The site on the tRNA threonylcarbamoyladenosine biosynthesis protein TsaE posed a problem of mixed chemistry. Its strands presented aromatic rings among polar side chains, while the surrounding loops and helices carried charges of both signs. A binder had to cover the former without stranding the latter. The starting design, an 88-residue minibinder, approached with its second and third helices. All structures and binding effects described here were computed, and are plausible estimates rather than measurements.

Target sequence: MPFVPQTRIFDVTDLDATAALAARLAQRLRRGDIIALHGTLGVGKTSFARALIQTLLAEAGIVDEVPSPTFSLVQQYFLRPFTIWHFDFYRIDDPAEAYELGIEEAFAEGVSLIEWPERIAPLLPEACLEIHISTDAPMSGRRRFEFRIPEIWEARLADI

Starting binder: MLRRLRAELRRLAREFLAQHAGDRQARQLQQYLDDVLADVDDEDELRENLRDAVRGVRAYMVVTGREHGEIAYQVQAVLDEIERELAQ

Predicted starting complex, target first:
Amino acid sequence: MPFVPQTRIFDVTDLDATAALAARLAQRLRRGDIIALHGTLGVGKTSFARALIQTLLAEAGIVDEVPSPTFSLVQQYFLRPFTIWHFDFYRIDDPAEAYELGIEEAFAEGVSLIEWPERIAPLLPEACLEIHISTDAPMSGRRRFEFRIPEIWEARLADI
Amino acid sequence: MLRRLRAELRRLAREFLAQHAGDRQARQLQQYLDDVLADVDDEDELRENLRDAVRGVRAYMVVTGREHGEIAYQVQAVLDEIERELAQ
């Protein structure tokens, strides 16, 4: 019988609730964390990542834009105690392209938010927090966030 | 020595990033460095701030590929010197 990681499910009704969930996760991040965002195109991966990043920017007193990394493939946000790296791998063909985007530095020194993580599956450590986003009502703000929580994350997320 | 290197990095990084002021990441890194490279009296705080500055500048150069040219080489030389001093 295979061992299944801890799973937590959050059902949200609108974008404000999505932002609140992202803000609670933002409060629990450490240097070296990797968050893999799974879901179909347009389901809310970028909205979640943006809300998380904006929470941290606001706490630092920084007003900045949080553009989608769809074309740039990566966007950085320089903060203490770590830089946030927001990746979107939808457009890459070869996982090796991630090295040219600084993935080794991101994994070692920063916090990584990764859209389309399956495009770099061989490069992902086992200790990633995986978030699967789905909806039965795509025209609404309703979303299901399934957190698949590796052991190293469990204590930090216990009261989320 | 670290105070001199702090001041030198602050000056060179400002000149380097000003060449890229149309870029959001360059502007945001400059804002970050204005805070991180402020002059501080406490030596432990100075050392930690310099670590943060080195990480930020190197991360920026990796992503953008802006590691060539006279000013970029000067910035990298100061980062190397800071890292050597911090390792002591």

Each step changed the best binder so far, called the parent, and was compared with it.

## Step 1: positions 29 and 49

The changes were L to V at position 29, which had packed on target F78, and N to L at position 49, which had hydrogen-bonded to target R80. The variant was predicted to bind far worse, and no reliable pose emerged. Valine has less reach and leucine's side chain cannot hydrogen-bond, so either could have been responsible.

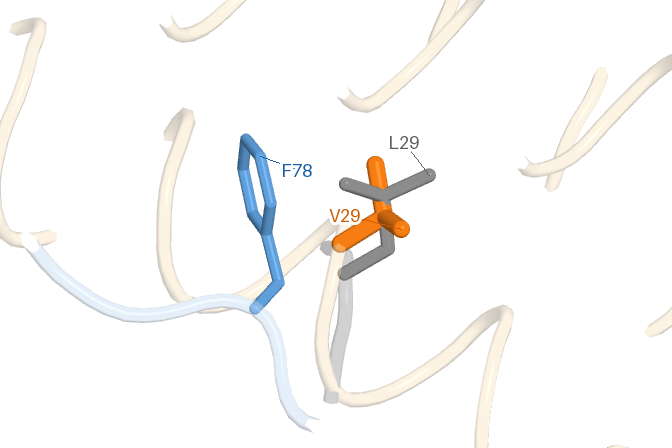
L to V at position 29 beside target F78, with the old side chain gray, the new one orange and target residues blue, as in all close-ups. Here and below, any dashes link polar atoms that lie close in one sampled model; only those that persist from model to model count as bonds in the text.

## Step 2: positions 24 and 63

R to L at position 24 accompanied V to W at position 63. The arginine had formed a salt bridge with target D64, hydrogen-bonded to Q75 and the Q76 backbone, and packed on P67 and Y77; the valine had rested on target V74, Q76 and W85. Modelled binding was much weaker, with no dependable placement. Lost polar bonds, tryptophan's bulk, or both may explain this.

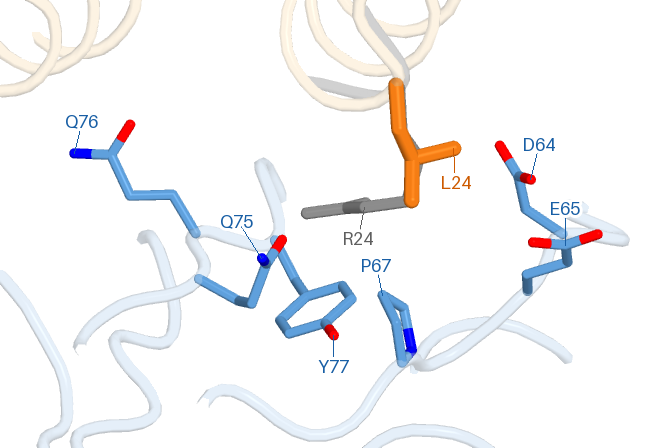
R to L at position 24, near target D64, Q75 and Q76.

## Step 3: positions 28 and 59

Q to M at position 28 was paired with A to D at position 59. The glutamine had lain against target D64, Y77 and F78, bonding to the F78 backbone; the alanine had touched target W85 and bonded through its backbone to Q76. The changes made the binder far less sticky in the prediction, and its position uncertain. Methionine probably forfeited a hydrogen bond, while aspartate may have buried a charge.

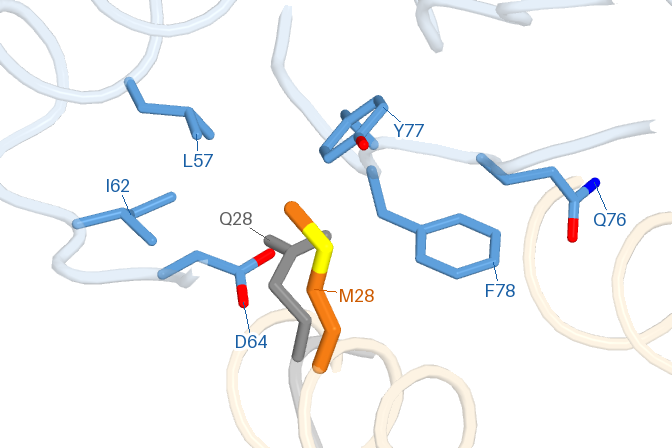
Q to M at position 28, near target D64, Y77 and F78.

## Step 4: positions 24 and 49

R to K at position 24 altered the partner of target D64, and N to V at position 49 that of target R80. The computed verdict was a severely impaired binder without a convincing pose. Lysine keeps the charge but lacks arginine's broad array of hydrogen-bond donors, although the valine could also have been at fault.

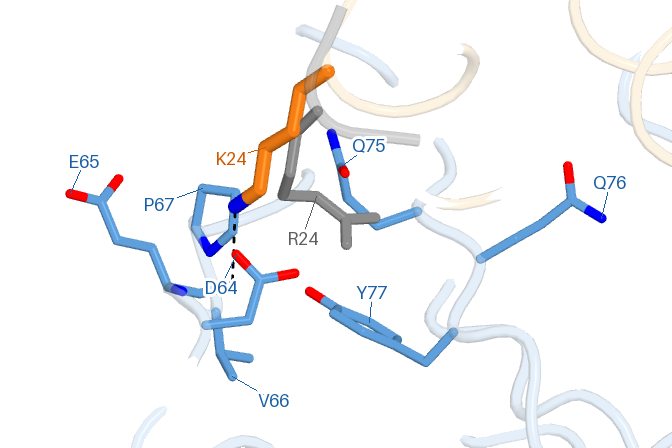
R to K at position 24, near target D64, Q75 and Q76.

## Step 5: positions 32 and 49

Y to W at position 32 enlarged a ring that had packed on target F78, L79 and R80, while N to E at position 49 replaced an amide bonded to R80. The variant was expected to bind worse. Tryptophan kept the same neighbours, but glutamate only grazed R80, suggesting that an opposite charge did not ensure a useful pairing.

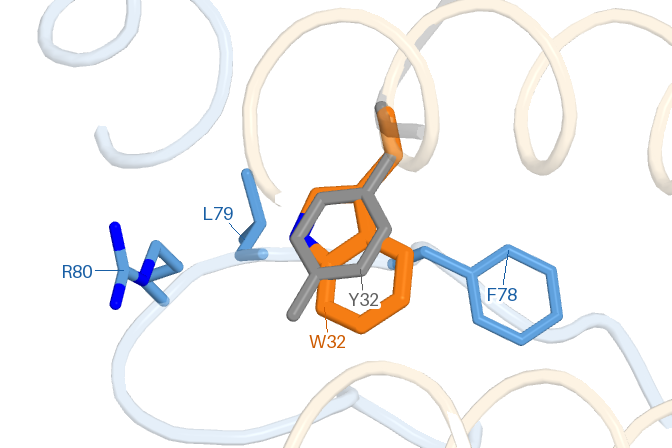
Y to W at position 32, beside target F78, L79 and R80.

## Step 6: positions 29 and 62

L to M at position 29, against target F78, came with V to W at position 62, which had scarcely reached target E100 and G102. Predicted binding was weaker than the parent's. Methionine still met F78, and tryptophan bonded to the target Y99 backbone. Binder R55 gained packing on target E105, and target R80 exchanged binder D52 for D35 as its salt-bridge partner. These contacts did not clearly explain the decline.

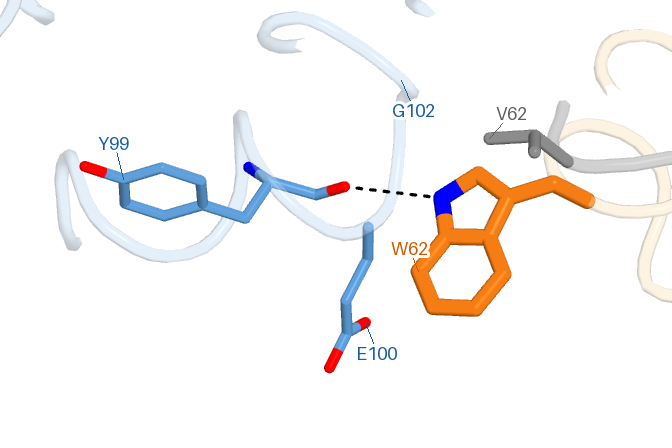
V to W at position 62, near target Y99, E100 and G102.

## Step 7: positions 25 and 55

Q to E at position 25 was combined with R to Q at position 55. The glutamine had hydrogen-bonded to target Q76; the arginine had formed a salt bridge with target E109, despite lying near the target's positive R31. The modelled binder became much less sticky. E25 bonded to the target Q76 backbone, Q55 bonded to target T83 and packed on E109, and binder Q28 left target Y77. Losing the salt bridge while adding negative charge near an acidic surface plausibly contributed.

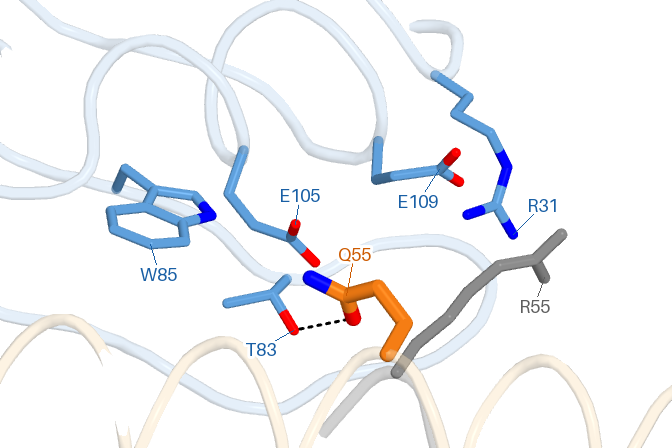
R to Q at position 55, near target R31, T83 and E109.

## Step 8: positions 32 and 55

Y to L at position 32 removed the ring on target F78, L79 and R80, and R to D at position 55 reversed the charge paired with target E109. The prediction was an impaired binder. Leucine no longer reached R80, though binder D52 now packed there. Aspartate paired with target R31 but faced E109, apparently trading one repulsion for another.

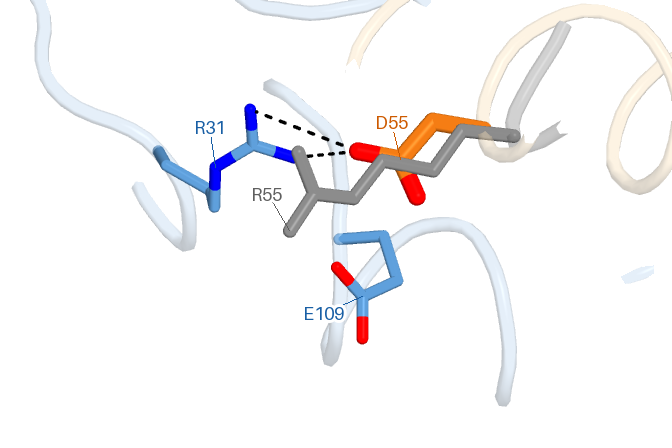
R to D at position 55, with target R31 and E109.

## Step 9: positions 29 and 59

The changes were L to I at position 29, on target F78, and A to G at position 59, on target W85 and Q76. This variant was computed to bind worse. Isoleucine still touched F78, and glycine kept the backbone bond to Q76 but lost W85. Either altered branching or the missing methyl group might have loosened the fit.

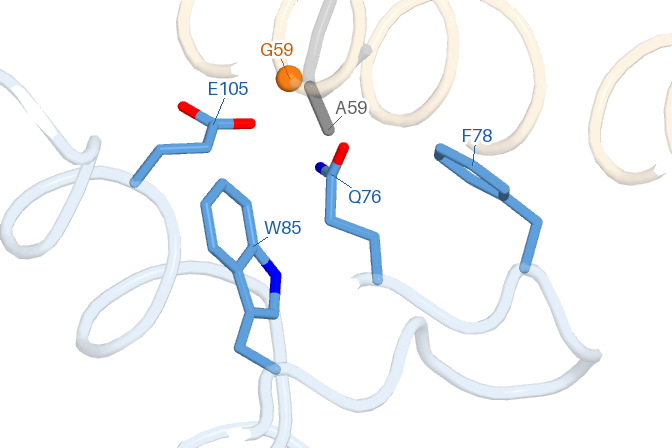
A to G at position 59, near target Q76, F78 and W85.

## Step 10: position 28

The sole change was Q to A at position 28, which had packed on target D64, Y77 and F78 and bonded to the F78 backbone. Binding was predicted to weaken. Alanine retained only F78 packing, and binder R24 stopped packing on target D64 and Y77. The glutamine thus seemed both to grip the strand and to support its neighbour.

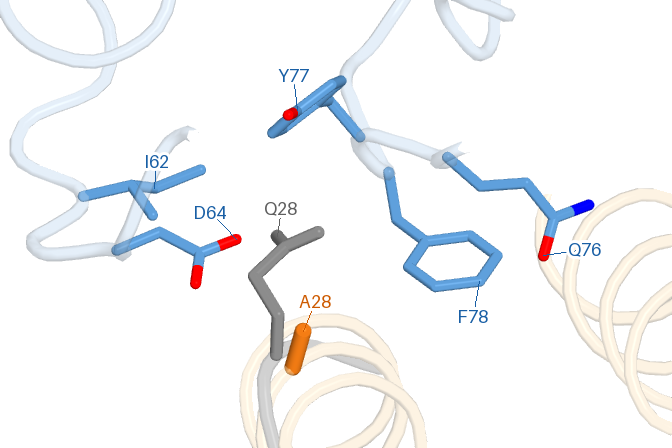
Q to A at position 28, near target D64, Y77 and F78.

## Step 11: positions 24 and 55

R to L at position 24 and R to N at position 55 replaced the arginines paired with target D64 and E109, respectively. The binder was far less sticky in the model and had no trustworthy pose. Removing salt bridges on both helices probably left too little to orient it.

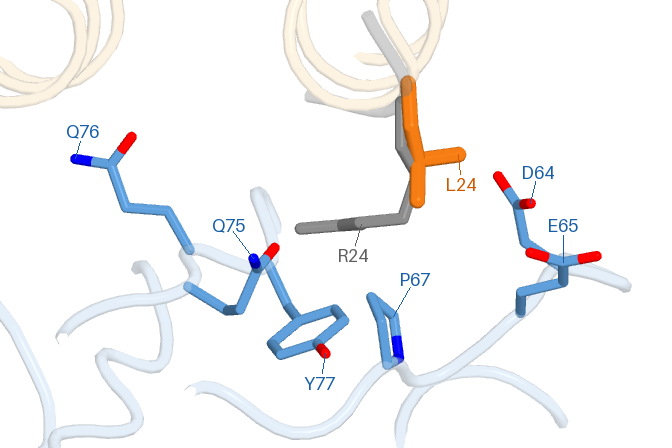
R to L at position 24, near target D64, P67 and Y77.

## Step 12: position 55

R to A at position 55 alone removed the charge lying near target R31 and paired with E109. The computed result was a poorer binder. Alanine made no lasting contact, although binder D52 gained a salt bridge with R31. The arginine's attraction to E109 evidently outweighed its repulsion from R31.

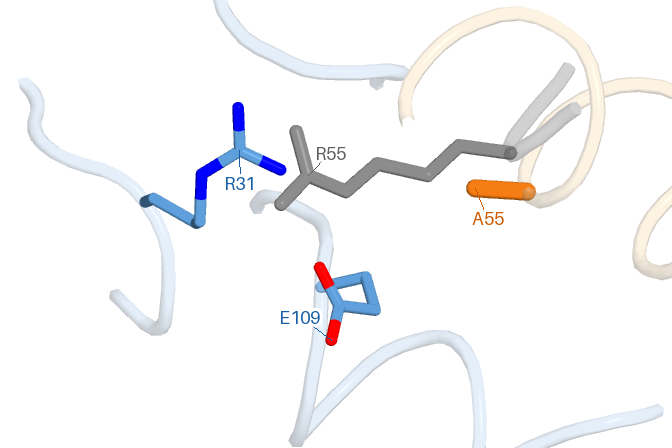
R to A at position 55, with target R31 and E109.

## Step 13: positions 24 and 49

R to L at position 24, the partner of target D64, was joined by N to P at position 49, the partner of target R80. The variant was predicted to bind far worse and could not be placed reliably. Besides the loss of both polar side chains, proline may have distorted the third helix.

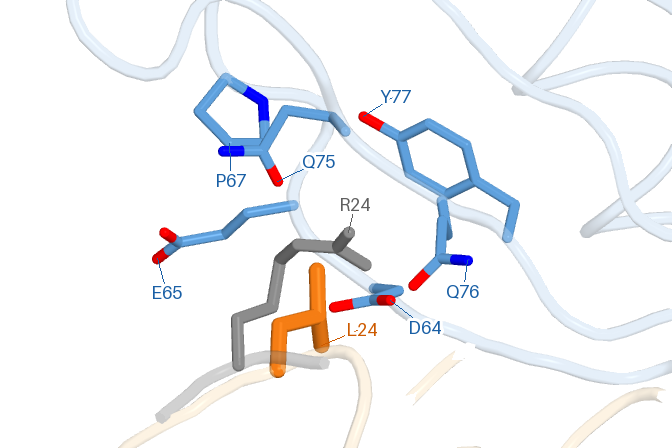
R to L at position 24, near target D64, Q75 and Q76, with the variant laid onto the parent's pose.

## Step 14: positions 32 and 59

The parent, still the starting design, received Y to F at position 32, on target F78, L79 and R80, and A to G at position 59, on target W85 and Q76. Predicted binding was stronger, and the variant became the parent. Phenylalanine kept the ring's contacts, while glycine kept only the backbone bond to Q76. Shedding a hydroxyl may have eased burial of the ring, but neither change was tested alone. Glycine's presence here cast some suspicion on the isoleucine in step 9.

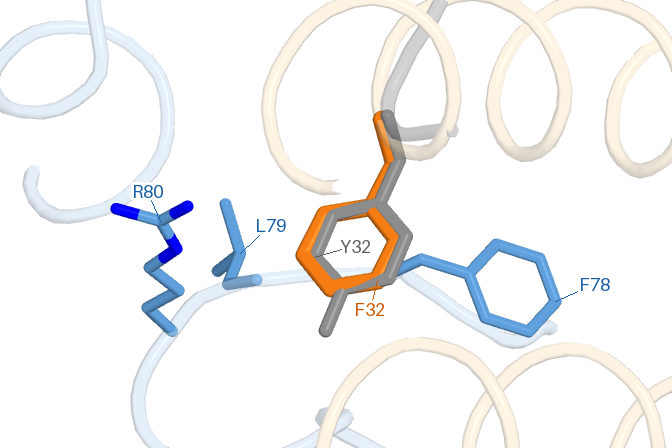
Y to F at position 32, beside target F78, L79 and R80.

## Step 15: positions 56 and 62

G to A at position 56 and V to I at position 62 enlarged residues that had only brushed the target, at F78 and at E100 and G102 respectively. The modelled binder became stickier, and both changes were carried forward. Alanine now packed on target F78 and isoleucine on target E105. Each added carbon may have filled a gap, and alanine may also have steadied the helix.

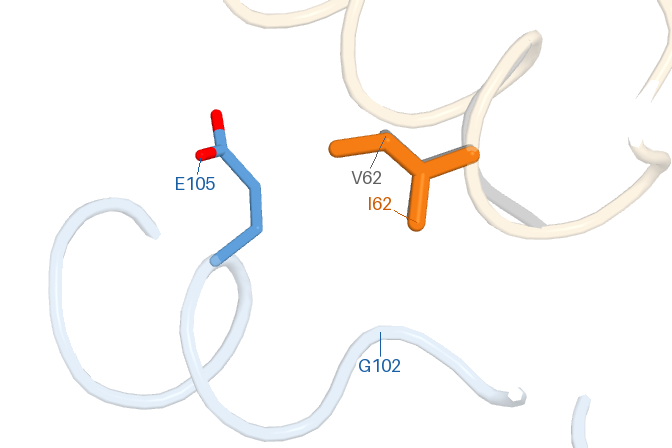
V to I at position 62, near target G102 and E105.

## Step 16: positions 32 and 52

F to V at position 32, on target F78, L79 and R80, accompanied D to G at position 52, which in this parent paired with target R31. The prediction was a greatly impaired binder. Valine lost R80, glycine held no stable contact, and binder R24 lost target E65, P67 and the Q76 backbone. New links from binder Q28, E45 and E48 to target D64, R80 and R31, respectively, did not compensate, suggesting a shift to a poorer fit.

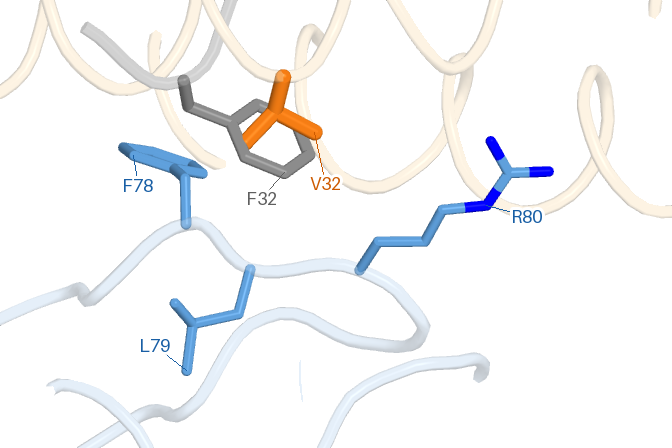
F to V at position 32, beside target F78, L79 and R80.

## Step 17: positions 24 and 25

R to L at position 24 and Q to S at position 25 replaced residues that had both bonded to target Q76, the arginine also engaging D64, E65, P67, Q75 and Y77. The variant was expected to bind far worse. Leucine touched only P67, and serine merely skimmed target F78. Binder Q28 turned to target D64, abandoning Y77 and the F78 backbone. The polar attachment to the strand appeared to have unravelled.

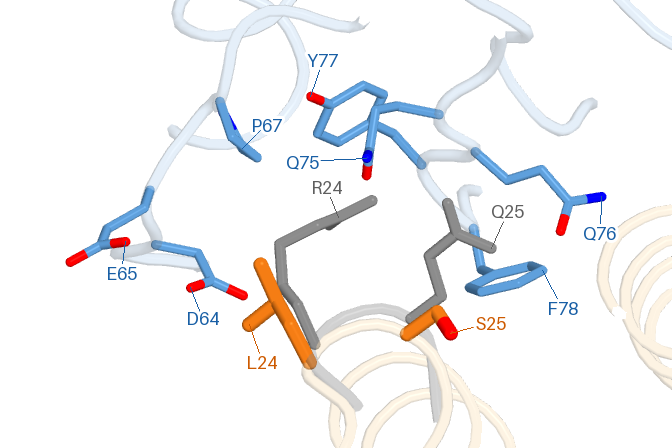
R to L at position 24 and Q to S at position 25, near target D64, P67, Q76 and F78.

## Step 18: position 63

The only change was V to A at position 63, which had packed on target V74, Q76 and W85. Computed binding was stronger, and the change was kept. Alanine retained Q76 and W85 but lost V74. Binder D52 replaced D35 in pairing with target R80, and binder Q28 left target Y77. The smaller side chain perhaps let the helix seat more comfortably, consistent with the poor prediction for the tryptophan variant in step 2.

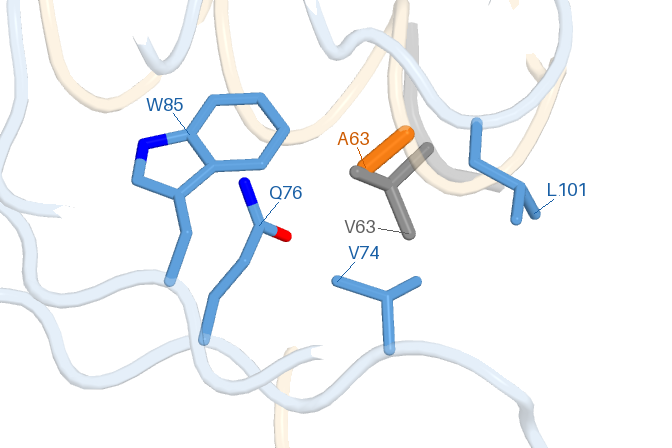
V to A at position 63, near target V74, Q76 and W85.

## What the target favored

The best design came from step 18 and carried F32, A56, G59, I62 and A63. It was predicted to bind far better than the starting design, with a confidently modelled interface.

Final binder: MLRRLRAELRRLAREFLAQHAGDRQARQLQQFLDDVLADVDDEDELRENLRDAVRAVRGYMIATGREHGEIAYQVQAVLDEIERELAQ

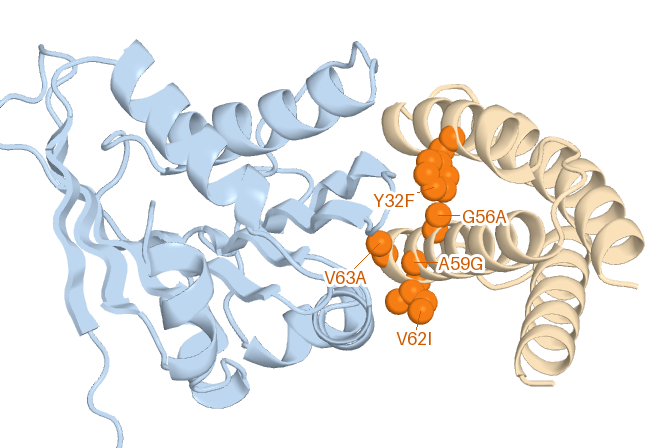
The final complex, with the target pale blue, the binder pale orange and side chains differing from the start as orange spheres.

The predictions favored a nonpolar core around target F78, supplied by binder L29, F32, A56 and Y60. Phenylalanine at position 32 also spanned target L79 and R80, whereas leucine and valine fell short of R80. Small residues at binder positions 59 and 63 suited the surface by target Q76 and W85, and isoleucine at position 62 reached target E105.

Around this core, the predictions favored specific polar partners: binder R24 for target D64, Q75 and Q76, binder Q25 and Q28 for the strand backbone, binder N49 and D52 for target R80, and binder R55 for target E109. They argued against replacing R24, shortening Q28, removing the charge of R55, placing aspartate at position 59, or introducing tryptophan at positions 32, 62 or 63. The evidence was most direct at positions 28, 55 and 63, which were changed alone; elsewhere it rested on paired changes or modelled contacts.